The binder covered a largely helical surface of a winged helix DNA-binding protein from Longibaculum muris. One part of this surface offered valine, leucine and isoleucine among polar residues, and the other was a methionine-rich stretch at the C-terminus.

Target sequence: MTENKTLSNLSSVFDSATRIQIMASLTVSPLTYAQLKKICQVTDGKLFRHIDKLIEEGFIEFEKERNDDIKYKRHTIYQLTETGRDTFQQFMKLLMESMI

Starting minibinder, 78 residues: SKEKEEEKEIKKLYKELREKLEELFEAADMDEKEAEEFAEFIFELVEGSKNQIEALKFLINLLDKLIEVWKEIKEEDQ

A model of the two together, with the target as the first chain:
């Protein structure tokens, strides 16, 4: 069923504390790459992989209108997509429902 | 009495959660409508949780981390 695929996909995207941190922070406000790096306290290489994963899933986006090649630049602003916000909220509800 | 003791713990943690939310709203300079919507989401998570004490503790810790981020952001802007 599609619900099983969706739940499995949620687990694979949110099995990283770093990606959870990114999504939680962006729920509060759009943030720059530099700000996300401070939040996550990981190397640039690790952060690039997490950002790429979230963009690939359609959960976050960055400003494209000012410069086409600005992904990963220090001042690049990231924000949740509508899909990302809804999916993260669903994930958090499932997580809280399963806590003992 | 076990039930009453648990209720006291939950009340204490809700108060702490509200205090952290207010601190985050001030740090992030959120307007009142945005702040209310964010708080509603956070409280909905607790209400839907299987173990409210653990959910409250988890969310308080999450908010602490977010508060530190926004305080640091404000310091850089000065």
């Amino acid at each position: 069923m599609t619900e099983n695929k969706t739940l499995s996909n949620l687990s694979s995207v949110f099995d990283s504390a770093t990606r959870i941190q990114i999504m939680a922070s962006l729920t509060v406000s759009p943030l720059t790459y530099a700000q996300l790096k401070k939040i996550c306290q990981v190397t640039d290489g690790k952060l690039f992989r997490h950002i790429d994963k979230l963009i690939e899933e359609g959960f976050i986006e960055f400003e494209k209108e000012r410069n086409d090649d600005i992904k990963y630049k220090r001042h690049t602003i990231y924000q949740l997509t509508e899909t990302g916000r809804d999916t993260f909220q669903q994930f958090m509800k499932l997580l809280m429902e399963s806590m003992i | 009495s076990k039930e009453k003791e648990e209720e006291k713990e939950i009340k204490k943690l809700y108060k702490e959660l509200r205090e952290k939310l207010e601190e985050l709203f001030e740090a992030a300079d959120m307007d009142e409508k945005e702040a209310e919507e964010f708080a509603e989401f956070i409280f909905e998570l607790v209400e839907g949780s299987k173990n409210q004490i653990e959910a409250l503790k988890f969310l308080i810790n999450l908010l602490d981390k977010l508060i530190e981020v926004w305080k640091e952001i404000k310091e850089e802007d000065q």

All structures and binding outcomes were computed from models of the complex, and none was measured. Each mutant was compared with its parent sequence, the best design up to that point. Substitutions were always in the binder.

## Mutant 1: L45W, L62K, K65R

Binder Leu45, in helix 2, lay against target Met92, Lys93 and Met96, while Leu62 and Lys65 in helix 3 had no steady partners. According to the model, these substitutions greatly decreased binding. No reliable pose emerged, perhaps because tryptophan crowded a site that fitted leucine.

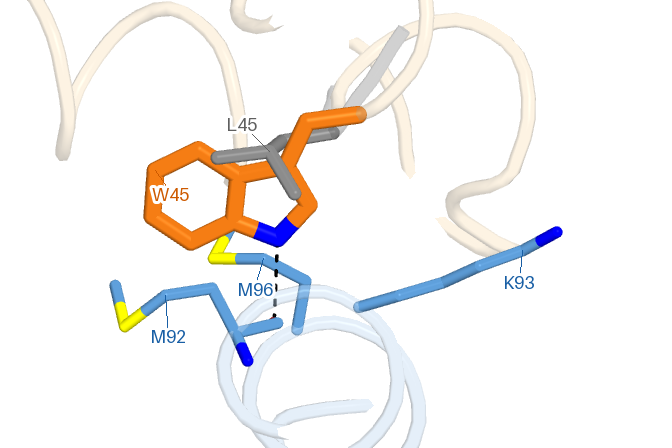
L45W beside target Met92, Lys93 and Met96, with the old side chain gray, the new one orange and target residues blue. These views use one predicted model apiece and draw its polar contacts as dashes; the text counts only contacts that most of the models share.

## Mutant 2: M30W, F41S

The binder's loop residue Met30 touched target Val28, and its Phe41 covered target Gln89 and Met92. This pair produced much weaker predicted binding. The binder could not be placed confidently, and serine may have left too little side chain to cover Met92.

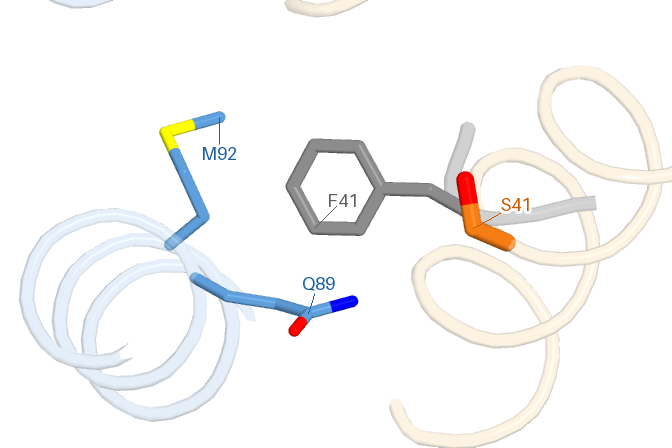
F41S with target Gln89 and Met92.

## Mutant 3: N51F, W70Y, I73V

Binder Asn51 hydrogen-bonded to the backbone of target Ile100. Trp70 spanned target Ser25, Val28, Ser29 and Leu31, and Ile73 met target Gln35. Predicted affinity after the substitutions was reduced. Tyr70 bonded to the Ser25 backbone and Val73 added target Ile39, but Phe51 could only rest against Ile100, and binder Ser49 left target Met96. The losses in that loop may have outweighed the gains.

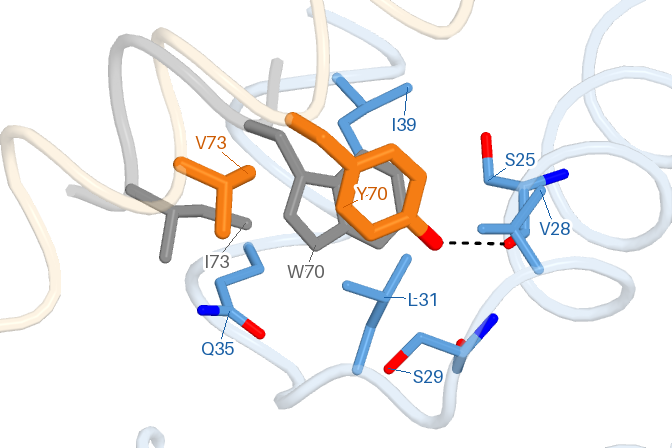
W70Y and I73V among target Ser25, Val28, Gln35 and Ile39.

## Mutant 4: M30Y, E54L, I73Q

Met30 and Ile73 contacted target Val28 and Gln35 respectively, while Glu54 grazed target Met99 and Ile100. With these substitutions, the modelled complex seemed far more loosely bound. Its geometry was uncertain, though lost hydrophobicity at position 73 may have contributed.

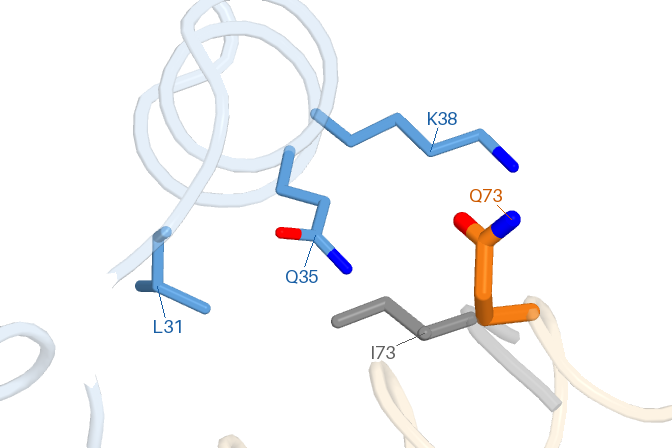
I73Q near target Leu31, Gln35 and Lys38.

## Mutant 5: F41S, L45F

Phe41 and Leu45 together covered target Gln89, Met92, Lys93 and Met96. The prediction for this pair was far worse, with no dependable pose. A ring at position 45 apparently could not replace the one removed at 41.

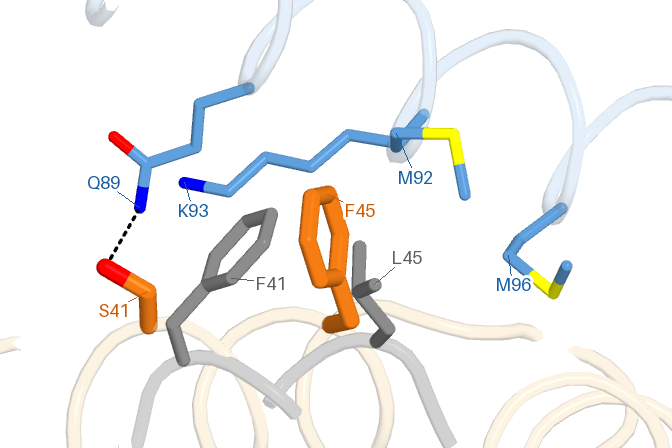
L45F and F41S facing target Gln89, Met92, Lys93 and Met96.

## Mutant 6: E44Y, S49W

Glu44 brushed target Lys93, and Ser49 sat against target Met96. Computed engagement fell sharply relative to the parent sequence. No contacts could be trusted, but tryptophan may have been too bulky for the loop.

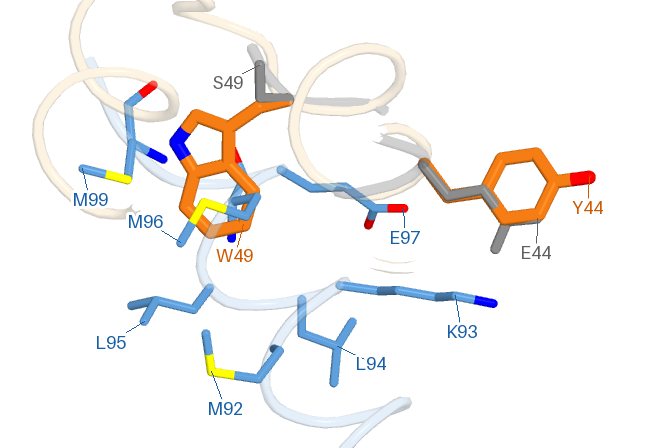
S49W and E44Y laid onto the parent's pose, near target Lys93, Met96 and Glu97.

## Mutant 7: E44L, L45V, F58Y

Glu44 and Leu45 bordered target Lys93, and Phe58 nestled among target Leu95, Met96 and Met99. The model indicated a large decrease in binding and settled on no clear arrangement. Valine's shorter reach, or a hydroxyl in nonpolar surroundings, could have been responsible.

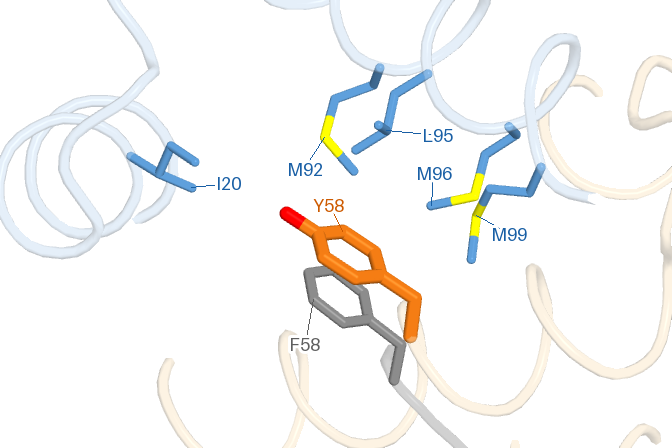
F58Y among target Leu95, Met96 and Met99.

## Mutant 8: F58L, I73N

Phe58 occupied the target's patch around Met96, and Ile73 leaned on target Gln35. What these substitutions produced was much weaker predicted binding. No convincing pose remained, plausibly because both parts of the interface lost nonpolar surface at once.

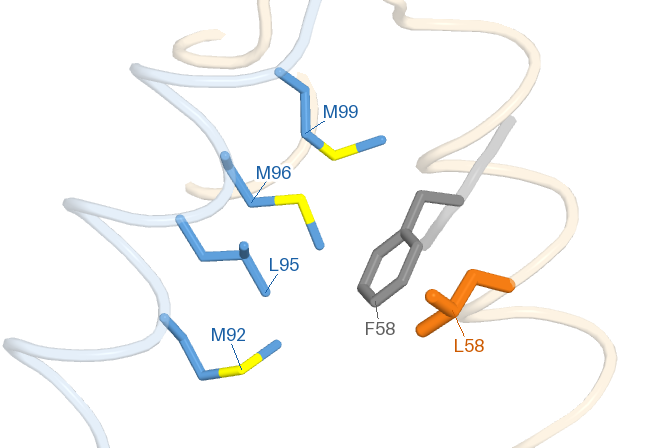
F58L with target Met92, Leu95, Met96 and Met99.

## Mutant 9: S49A, I73F

Ser49 touched target Met96, and Ile73 touched target Gln35. Predicted affinity improved, and this mutant became the parent sequence. Ala49 kept the methionine contact, while Phe73 reached both Gln35 and target Ile39. Broader packing by the ring was a likely reason, although alanine may also have suited its nonpolar neighbour.

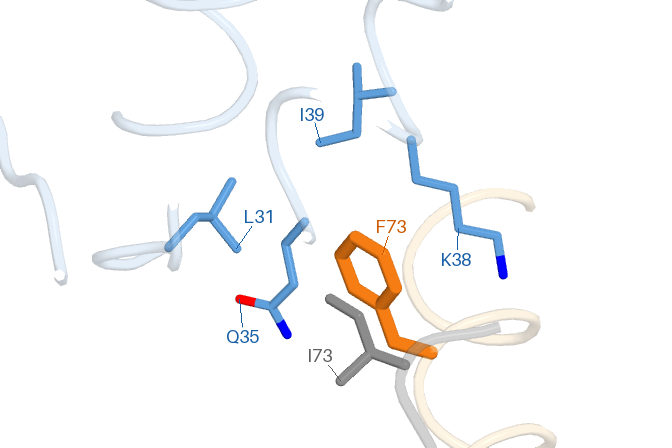
I73F beside target Leu31, Gln35 and Ile39.

## Mutant 10: A28V, F73Y

Binder Ala28 scarcely reached target Val28, and Phe73 lay across target Gln35 and Ile39. With both replaced, the modelled complex seemed much more loosely bound. The new valine met target Val28, but Tyr73 exchanged Ile39 for target Lys38, against which binder Glu76 stopped packing. The hydroxyl may have drawn the ring from its hydrophobic seat.

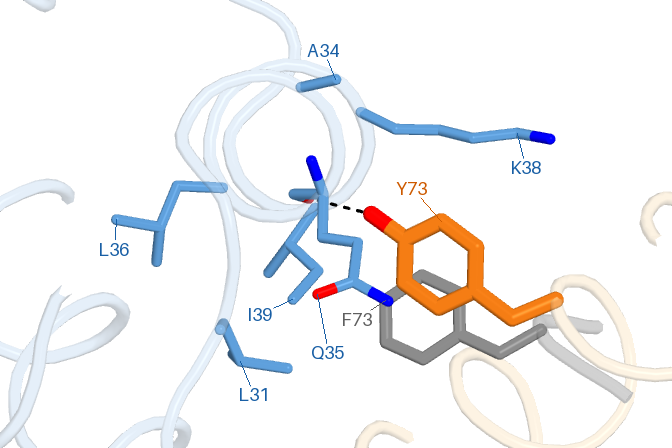
F73Y near target Gln35, Lys38 and Ile39.

## Mutant 11: F38Y, E76D

Binder Phe38 rested on target Thr27, and Glu76 formed a salt bridge with target Lys38. The computed verdict was better, and both substitutions were carried forward. Tyr38 hydrogen-bonded to Thr27 and touched target Val28, while Asp76 preserved the bridge. Binder Leu24 and Met30 also closed on Val28, and Trp70 bonded to target Ser29. This hydroxyl probably helped because it had a polar partner.

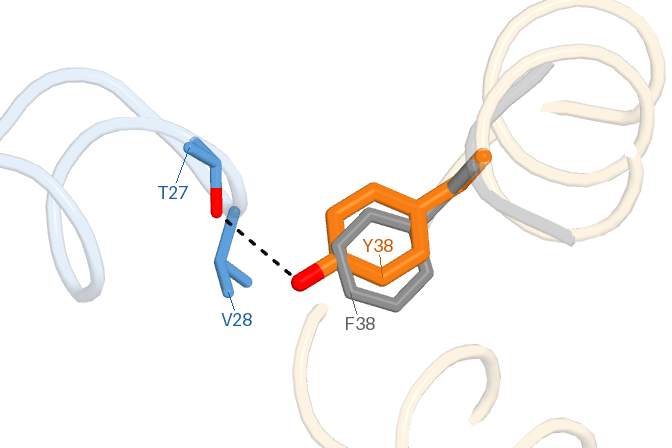
F38Y with target Thr27 and Val28.

## Mutant 12: E44D, E54M, L66Y

In this parent, Glu44 made a salt bridge to target Lys93, Glu54 skimmed target Met99 and Ile100, and Leu66 touched target Val28. Predicted engagement was comparable to that of the parent sequence, which was retained. Met54 packed more closely, and Tyr66 added target Ala24 and a bond to the Ser25 backbone. However, the salt bridge, the Tyr38 hydrogen bond and some Phe58 packing disappeared, so gains and losses apparently cancelled.

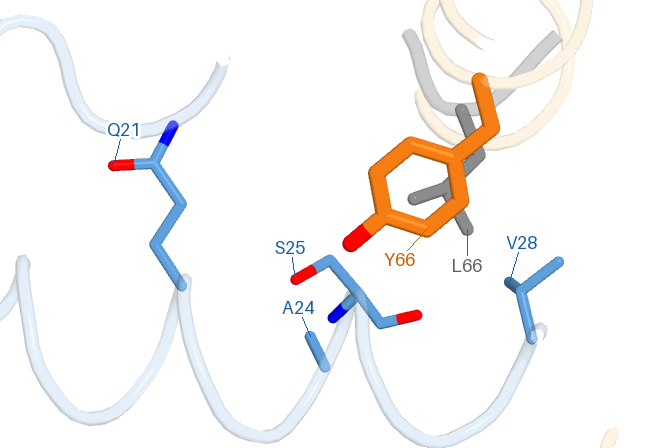
L66Y beside target Ala24, Ser25 and Val28.

## Mutant 13: F41W, E54K, L62Y

Phe41 covered target Gln89 and Met92. Glu54 only grazed the target's last two residues, as Leu62 did Met92. According to the model, the substitutions increased binding, and all three entered the parent sequence. Trp41 extended to target Phe88, Lys54 bonded to the backbone of target Ile100, and Tyr62 bridged target Ala24 and Met92. Fuller packing and the new bond probably outweighed three polar interactions lost elsewhere.

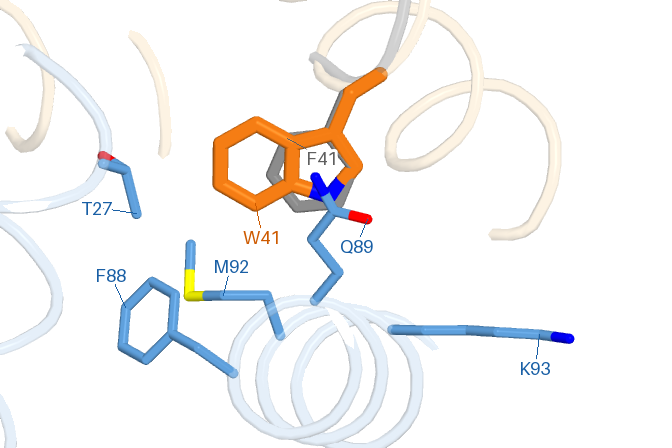
F41W against target Phe88, Gln89 and Met92.

## Mutant 14: L59N, E72Y

Leu59 contacted target Met96, and Glu72 lay at the fringe of target Lys38. The pair produced far weaker predicted binding, without a credible pose. Asparagine was probably too polar to replace leucine against methionine.

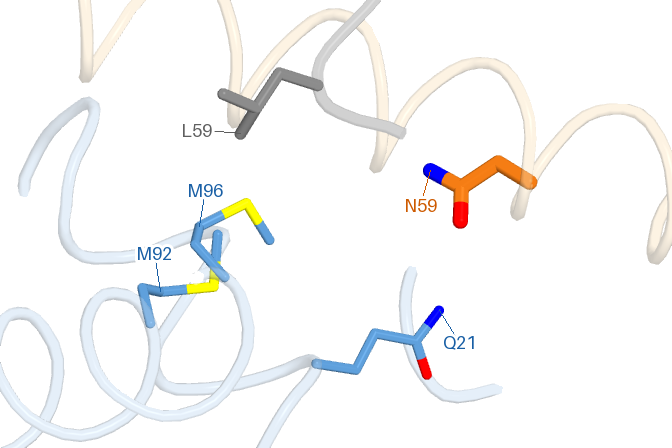
L59N laid onto the parent's pose, with target Gln21, Met92 and Met96.

## Mutant 15: Y38F, L45D, N51I

Tyr38 and Asn51 hydrogen-bonded to target Thr27 and Ile100 respectively, and Leu45 covered target Met92, Lys93 and Met96. Expected affinity afterwards was greatly reduced. Phe38 and Ile51 kept their packing but lacked those bonds, and Asp45 retained only Met96. Placing a charge against methionine likely added to the cost.

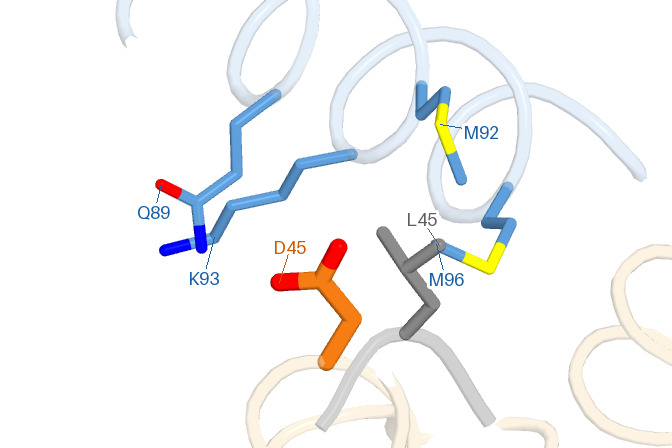
L45D facing target Met92, Lys93 and Met96.

## Mutant 16: Y38L, A49M, F58L

Tyr38 engaged target Thr27 and Val28, Ala49 touched target Met96, and Phe58 spanned target Leu95, Met96 and Met99. With these substitutions, the modelled complex seemed far looser. Met49 added target Glu97, but Leu38 hardly reached Thr27, Leu58 kept only Met96, and other packing thinned. Leucine seemed too small to stand in for either ring.

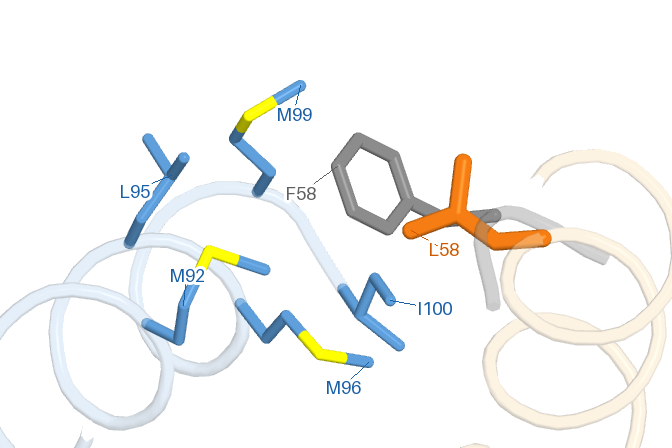
F58L near target Leu95, Met96 and Met99.

## What the target wanted

The best design was mutant 13, predicted to bind far better than the start. It carried F38Y, F41W, S49A, E54K, L62Y, I73F and E76D.

Final sequence: SKEKEEEKEIKKLYKELREKLEELFEAADMDEKEAEEYAEWIFELVEGAKNQIKALKFLINYLDKLIEVWKEFKEDDQ

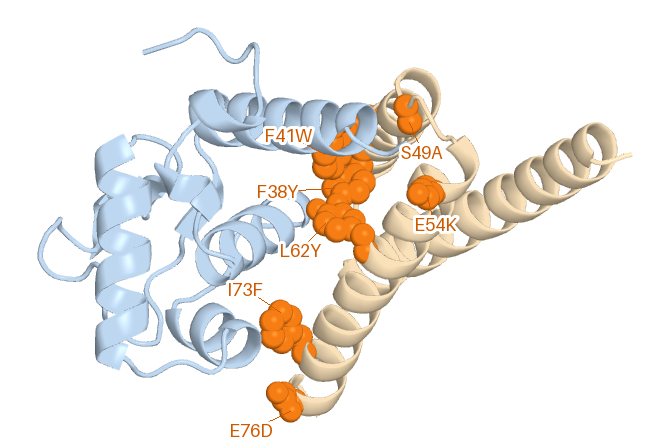
The final complex, with the target pale blue, the binder pale orange and side chains that differ from the start as orange spheres.

Because substitutions always came in groups, preferences at single positions remained inferences. Over the target's Met92 and Met96 region, the predictions favored large rings at binder positions 41 and 62, phenylalanine at 58, leucine at 45 and 59, and a small residue at 49. On the surface from target Val28 to Ile39, they favored keeping binder Met30 and Trp70 and placing phenylalanine at 73.

Polar binder groups were favored where they had partners: Tyr38 with target Thr27, Asn51 and Lys54 with the backbone of target Ile100, and an acid at 76 with target Lys38. The predictions argued against shrinking the rings at 38, 41 or 58, resizing Leu45, enlarging position 49, or introducing polar groups at 45, 58, 59 or 73.